# Shaping a minibinder against C-signal

The surface of C-signal (from Cystobacterineae, and possibly just one domain of the protein) covered by this 78-residue binder includes a β-strand, neighboring loops and helices bearing nonpolar side chains. All structures and binding changes described here are computed; none is measured.

Target sequence: MRAFATNVCTGPVDVLINNAGVSGLWCALGDVDYADMARTFTINALGPLRVTSAMLPGLRQGALRRVAHVTSRMGSLAANTDGGAYAYRMSKAALNMAVRSMSTDLRPEGFVTVLLHPGWVQTDMGGPDATLPAPDSVRGMLRVIDGLNPEHSGRFFDYQGTEVPW

Starting binder: ERRVRLDFPEFGADLVFVAYDPEGRKVIFPSDPEGSILRPEQLEVLVERYPRVEVVNEPDKKVERVIRRALRRRRRRR

Predicted complex (target, then binder):
Amino acid sequence: MRAFATNVCTGPVDVLINNAGVSGLWCALGDVDYADMARTFTINALGPLRVTSAMLPGLRQGALRRVAHVTSRMGSLAANTDGGAYAYRMSKAALNMAVRSMSTDLRPEGFVTVLLHPGWVQTDMGGPDATLPAPDSVRGMLRVIDGLNPEHSGRFFDYQGTEVPW
Amino acid sequence: ERRVRLDFPEFGADLVFVAYDPEGRKVIFPSDPEGSILRPEQLEVLVERYPRVEVVNEPDKKVERVIRRALRRRRRRR
């Protein structure tokens, strides 16, 4: 953590994009792997919080103070009709809550902090039913970030700029 | 180019991409090679969108190859 902050944010940083995340193991309720769940939470929820905290000195020196956190529609309570995926869904819901707090706490300093759902991207995990090419997802998310203003802080968007229910 | 290895696996970011937009604004992408590393086609979008992209931490060889290939493709298109 400290070595990361020392070497990366020694000067101004304008945009932070927390893209790191893992799927975890998708287990039935009776078969949840709690060690894997803890690891999934550490990476998906605690990681963005730790990285953002370490980067605050650099972000405060920057001109834009934009922070985007890649989450998922699977972390939406309102959208969850399928159940399952306890580690992943819970870790992204936890990230969503953390970002709500961060947005509130940092807004007086001019930060714009958002959550982004990248879409159902064609990946090994997405399988043949996923239809969104990864380049389109990234282009969309970067376009959303480029258009951010203070009124967007604390909100949950997809890669097309459409709000995702909490 | 100085590279720093993170010895903190729970951090969730072993790789850091630093990009500069056309106005010189600095964009940081922490990434985790264990499950969230940007796929080759995603990294090509970053190289396409940002004039300058650097890797701060020691990347694995897959990531390094993808970045080099994307930089070569950008040069050929220009």

At the start, the binder's third strand pairs with target V15 and I17, while its first helix lies against target A134, P135, V138 and L142.

## 1. Q42F

With Q42F, the binder likely ranks above the starting design. In the first helix, glutamine touches target A134 and V138, while phenylalanine keeps only V138. A nonpolar ring plausibly suits that valine better than a polar amide does. The change is kept.

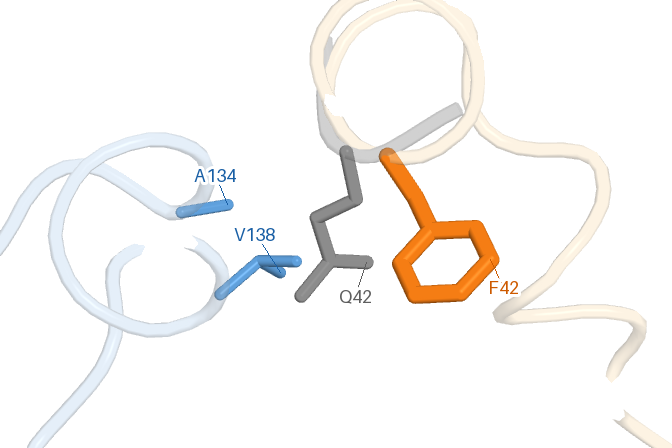
Q42F beside target A134 and V138, with the old side chain gray, the new one orange and target residues blue. The close-ups each come from a single predicted structure, whose polar contacts are dashed; the text counts only contacts that most of the models share.

## 2. I37L and E41K

My read on I37L with E41K: probably a loss in affinity relative to the best design so far. Beforehand, binder loop residue I37 grazes target N19, and helix residue E41 rests on target P135. The variant cannot be placed reliably, so neither change can be singled out. Both are dropped.

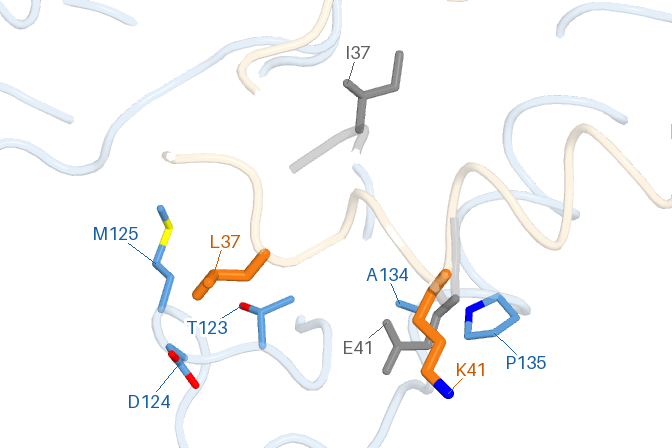
E41K and I37L near target T123, M125, A134 and P135.

## 3. E1M, R3I and K26S

Introducing E1M, R3I and K26S greatly decreases predicted affinity. The binder's terminal E1 has no lasting contact, and R3, in its first strand, only brushes target residues 6–9. Loop residue K26 does more, touching target V13 and forming backbone hydrogen bonds with target D14 and V15. No dependable complex emerges to show which change matters, and all are discarded.

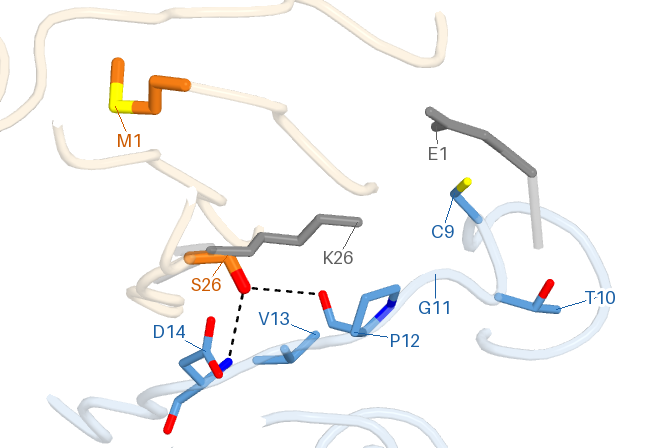
K26S and E1M near target C9 through D14.

## 4. K26P

With K26P introduced, predicted affinity falls sharply. Lysine's contacts with target V13, D14 and V15 give way to an uncertain binding position. Proline restricts the backbone, which this binder loop may tolerate poorly in its present sequence context. The variant is set aside.

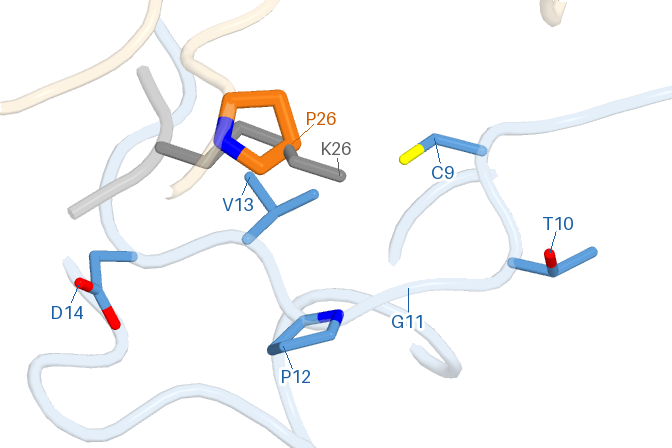
K26P beside target P12, V13 and D14.

## 5. V45A

With V45A, the binder likely ranks below the best design so far. In the first helix, valine reaches target P135, V138 and R139, whereas alanine loses R139. The smaller side chain probably fills this patch less well, despite new contacts elsewhere. Valine stays.

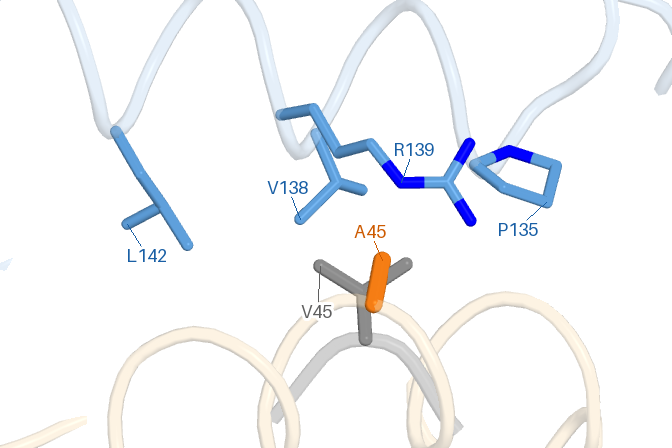
V45A facing target P135, V138, R139 and L142.

## 6. G35S

G35S probably costs affinity. This loop glycine has no stable contact, while serine forms a backbone hydrogen bond with target G21. However, binder P33 leaves target I43, so the new bond may come at the expense of the loop's fit. Glycine stays.

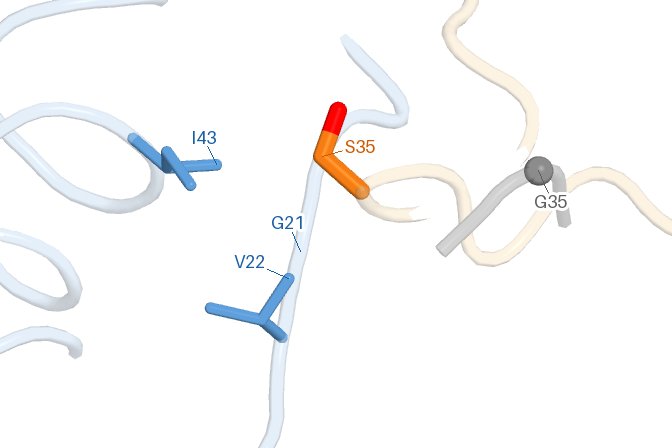
G35S near target G21, V22 and I43, with the old binder laid onto the new pose.

## 7. D32E

Introducing D32E decreases modelled affinity. Aspartate in the third strand sits against target A20, but glutamate only skims target A20, V22 and I43. The binder shifts, and its P33 and E34 lose target I43 and V22, respectively. Charge is unchanged, so extra length is the likely problem. The change is rejected.

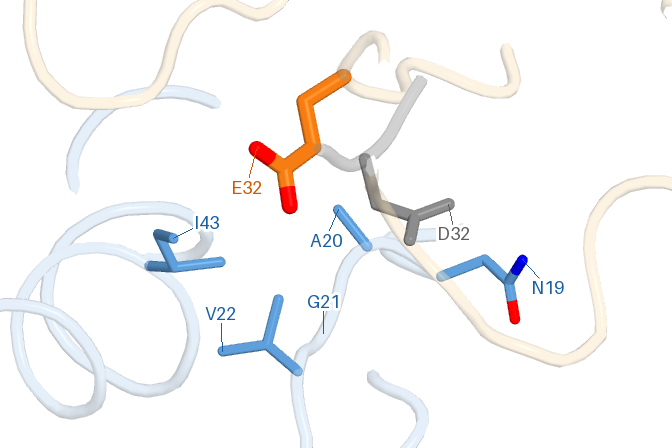
D32E near target A20, V22 and I43.

## 8. K26P, P30V and D32N

With K26P, P30V and D32N introduced, predicted affinity rises. Binder P26 retains lysine's contacts. In the third strand, P30 touches target L16, whereas V30 touches target V51 and forms backbone hydrogen bonds with target I17, N19 and A20. Binder N32 keeps aspartate's contact with target A20 and adds a hydrogen bond to the backbone of target G21.

Replacing P30 frees a backbone NH for strand pairing, and asparagine can donate a hydrogen bond where aspartate cannot. Either could help, but neither is isolated. Notice that K26P, unfavorable alone, is accommodated here. All three are carried forward.

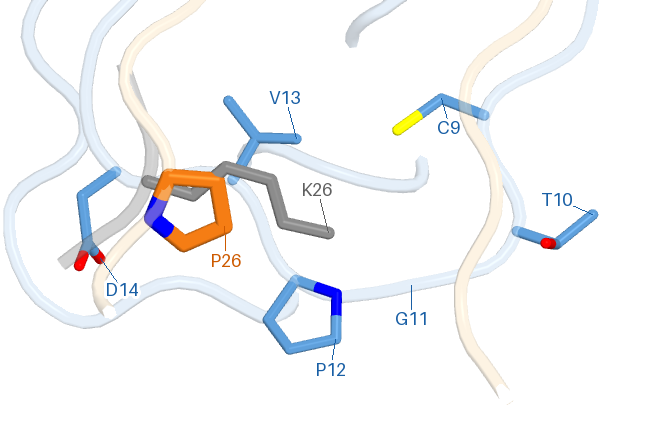
K26P, one of this variant's changes, beside target P12, V13 and D14.

## 9. I37P

With I37P, the binder likely ranks below the best design so far. This loop isoleucine now lies against target P118, V138 and M141, and proline holds no steady contact in its place. Lost nonpolar packing is the probable cause. The variant is dropped.

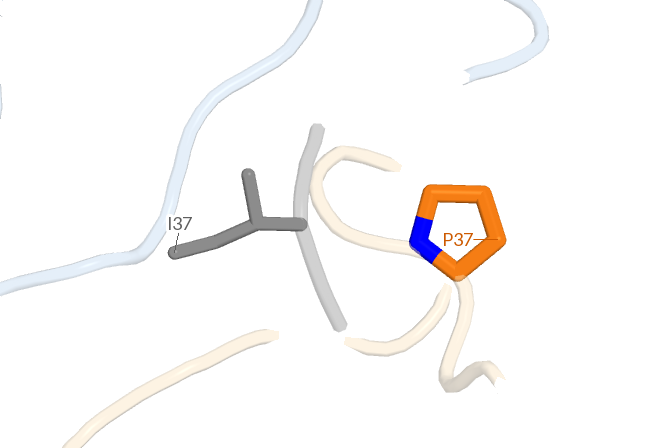
I37P, with the old binder laid onto the new pose and no target residue close enough to draw.

## 10. G12M, I28E and E41Y

I read G12M, I28E and E41Y together as a probable loss in affinity. Third-strand I28 pairs with target V15 and I17 and touches target V13, L16 and M55. Glutamate merely touches V15 and sits near the like-charged target D146, as the binder shifts.

Binder M12 loses the loop glycine's faint contacts, while Y41 reaches target A134 and P135, where E41 now has no steady partner. Disrupted pairing and charge repulsion may outweigh that gain, though the effects cannot be separated. None is kept.

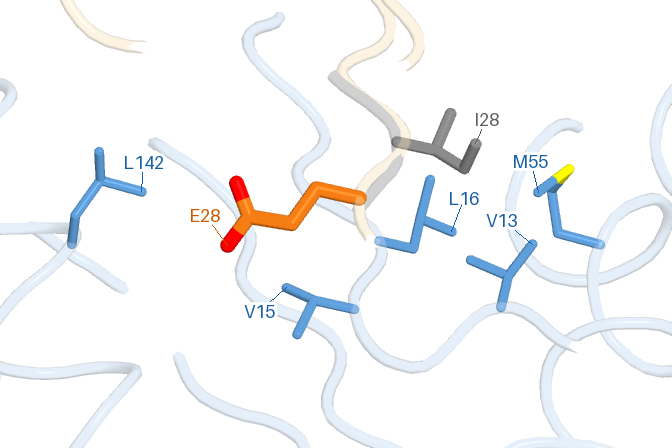
I28E among target V13, V15, L16 and M55.

## 11. A13E, E34K and V45I

Introducing A13E, E34K and V45I greatly lowers predicted affinity. Beforehand, binder loop residue A13 grazes target V51, loop residue E34 touches target V22, and helical V45 meets target P135 and V138. The variant has no trustworthy placement, so contacts cannot explain the loss. All three are discarded.

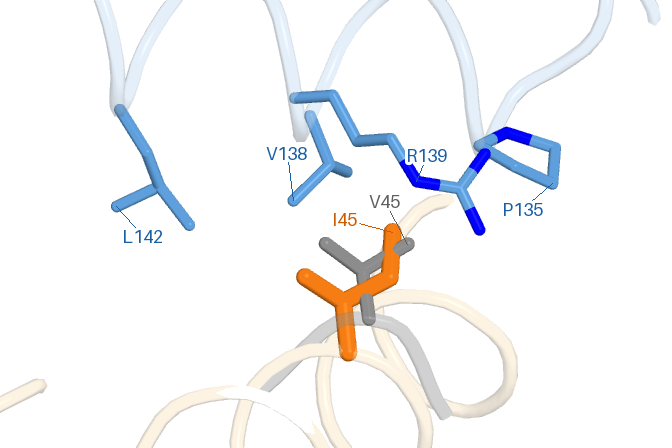
V45I facing target P135, V138, R139 and L142.

## 12. F29H and E64R

With F29H and E64R introduced, computed affinity rises. In the third strand, phenylalanine touches target I17 and L142. Histidine instead touches target L16 and M55 and forms backbone hydrogen bonds with target V15 and I17, a role previously held by binder I28. Binder V27 now pairs with target D14 and V15, suggesting that the strand has slipped by one residue as the binder moves.

Position 64, in the binder's second helix, has no steady contact before or after, although this does not prove that histidine is responsible. Both changes are kept.

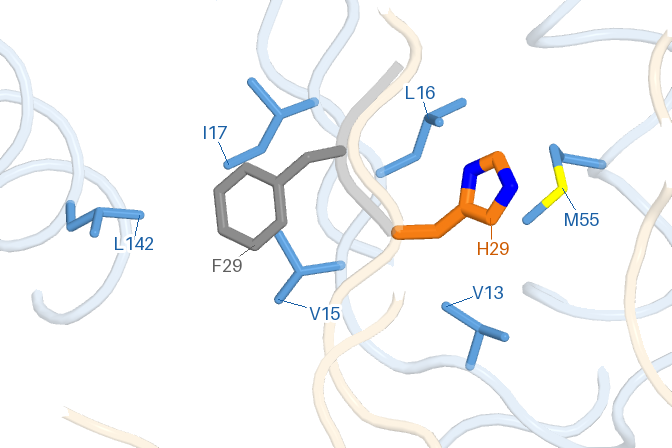
F29H among target V15, L16, I17, M55 and L142.

## 13. E34D and F42Q

With E34D and F42Q, the binder likely ranks far below the best design so far. Its loop residue E34 only brushes target V22, but helical F42 now nestles among target I17, N19, V70, V138 and M141. No reliable complex is predicted afterward. Losing the ring is a plausible cause, consistent with variant 1, though E34D may contribute. Neither is kept.

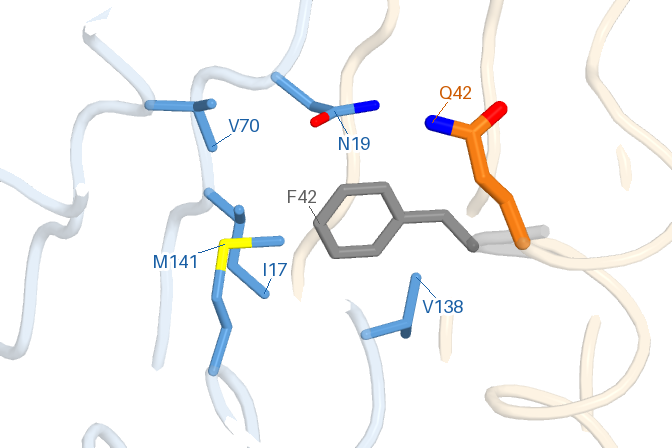
F42Q among target I17, N19, V70, V138 and M141.

## 14. I28V

My read on I28V: probably no real difference in affinity. This strand isoleucine touches target V15 and I17, while valine reaches only V15. The extra carbon appears dispensable, but with no gain, I28 stays.

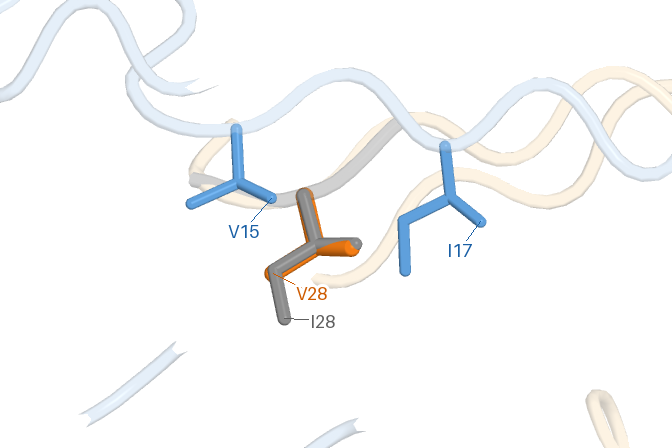
I28V beside target V15 and I17.

## 15. I37P

Introducing I37P increases predicted affinity. Here the loop isoleucine touches target T123 and M125, and its backbone hydrogen-bonds to target N19. Proline preserves these contacts and adds target G21, while binder L6 gains backbone pairing with target T6.

Compare variant 9, where the same change strips away packing. The loop has since found different partners, and proline may stabilize this arrangement. The change is kept.

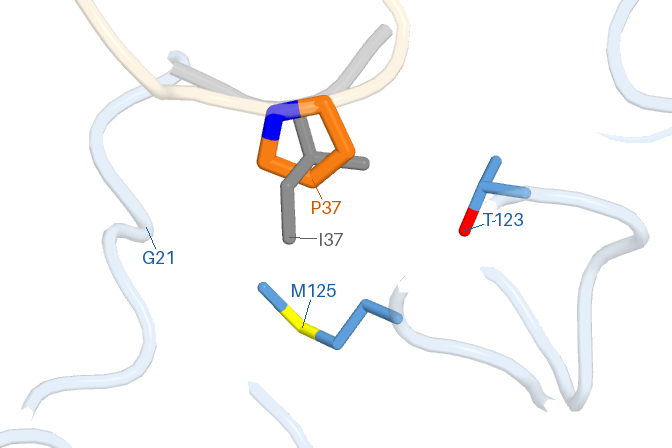
I37P beside target G21, T123 and M125.

## 16. G35S

With G35S introduced, predicted affinity falls steeply. The loop glycine skims target V22, whereas serine rests on target A20. The binder shifts, and its R2 loses hydrogen bonds to target T10. As in variant 6, a local gain accompanies losses elsewhere, suggesting that the loop needs glycine's flexibility. Glycine stays.

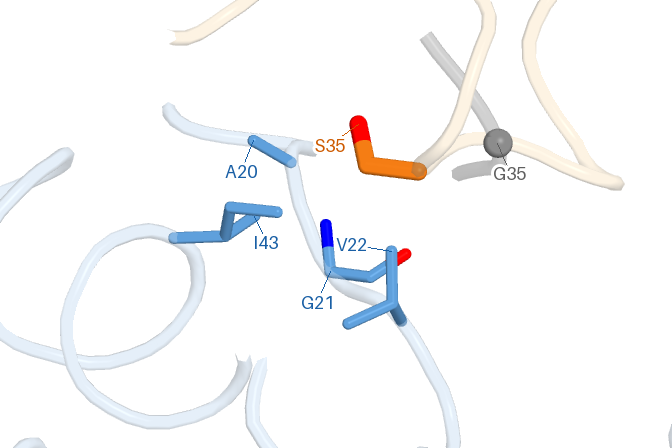
G35S near target A20, G21, V22 and I43.

## 17. V45A

With V45A, the binder likely ranks far below the best design so far. The helical valine now touches target P135, V138, R139 and L142, and the alanine variant finds no convincing placement. As in variant 5, alanine is probably too small. Valine stays.

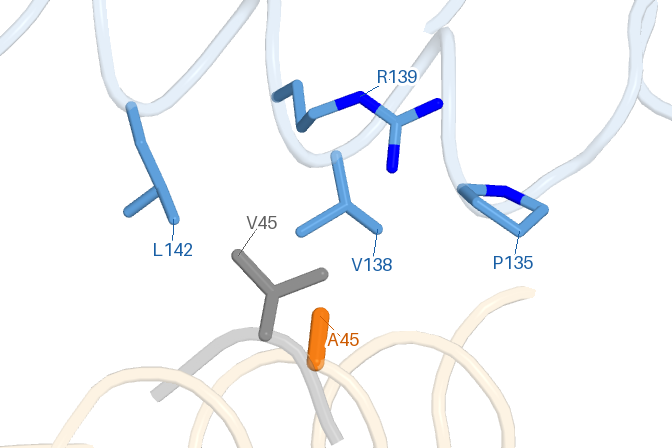
V45A facing target P135, V138, R139 and L142.

## What this target wants from a binder

The best design overall is variant 15, carrying K26P, F29H, P30V, D32N, I37P, Q42F and E64R. It is predicted to bind far better than the start, with a confidently modelled interface.

Final binder: ERRVRLDFPEFGADLVFVAYDPEGRPVIHVSNPEGSPLRPEFLEVLVERYPRVEVVNEPDKKVRRVIRRALRRRRRRR

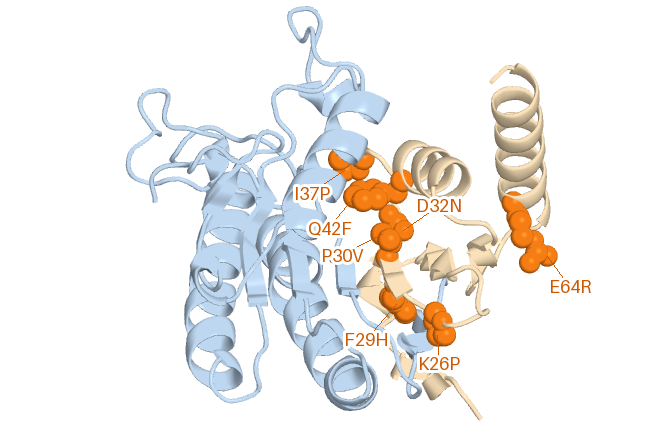
The final complex, with the target pale blue, the binder pale orange and side chains that differ from the start as orange spheres.

The predictions favor backbone pairing along two stretches. Binder V27, H29 and S31 pair with target D14, V15, I17 and N19, while binder R2, V4, L6 and F8 pair with target T10, V8, T6 and F4. Binder position 28 accepts either isoleucine or valine. Its H29, V30 and N32 are favored, but only as parts of combined changes.

On the binder's first helix, the predictions favor a large nonpolar ring at 42 and valine at 45, both against target V138. Alongside them, binder E48 and R49 form salt bridges with target R139 and D146. The preceding loop does best with glycine at 35, and with proline at 37 only in the later strand arrangement.

In the binder, the predictions argue against alanine at 45, serine at 35 and glutamate at 32 and, less directly, against a negative charge at 28. Judge each proline in its current context, because its predicted effect can reverse when the binder settles differently on the target.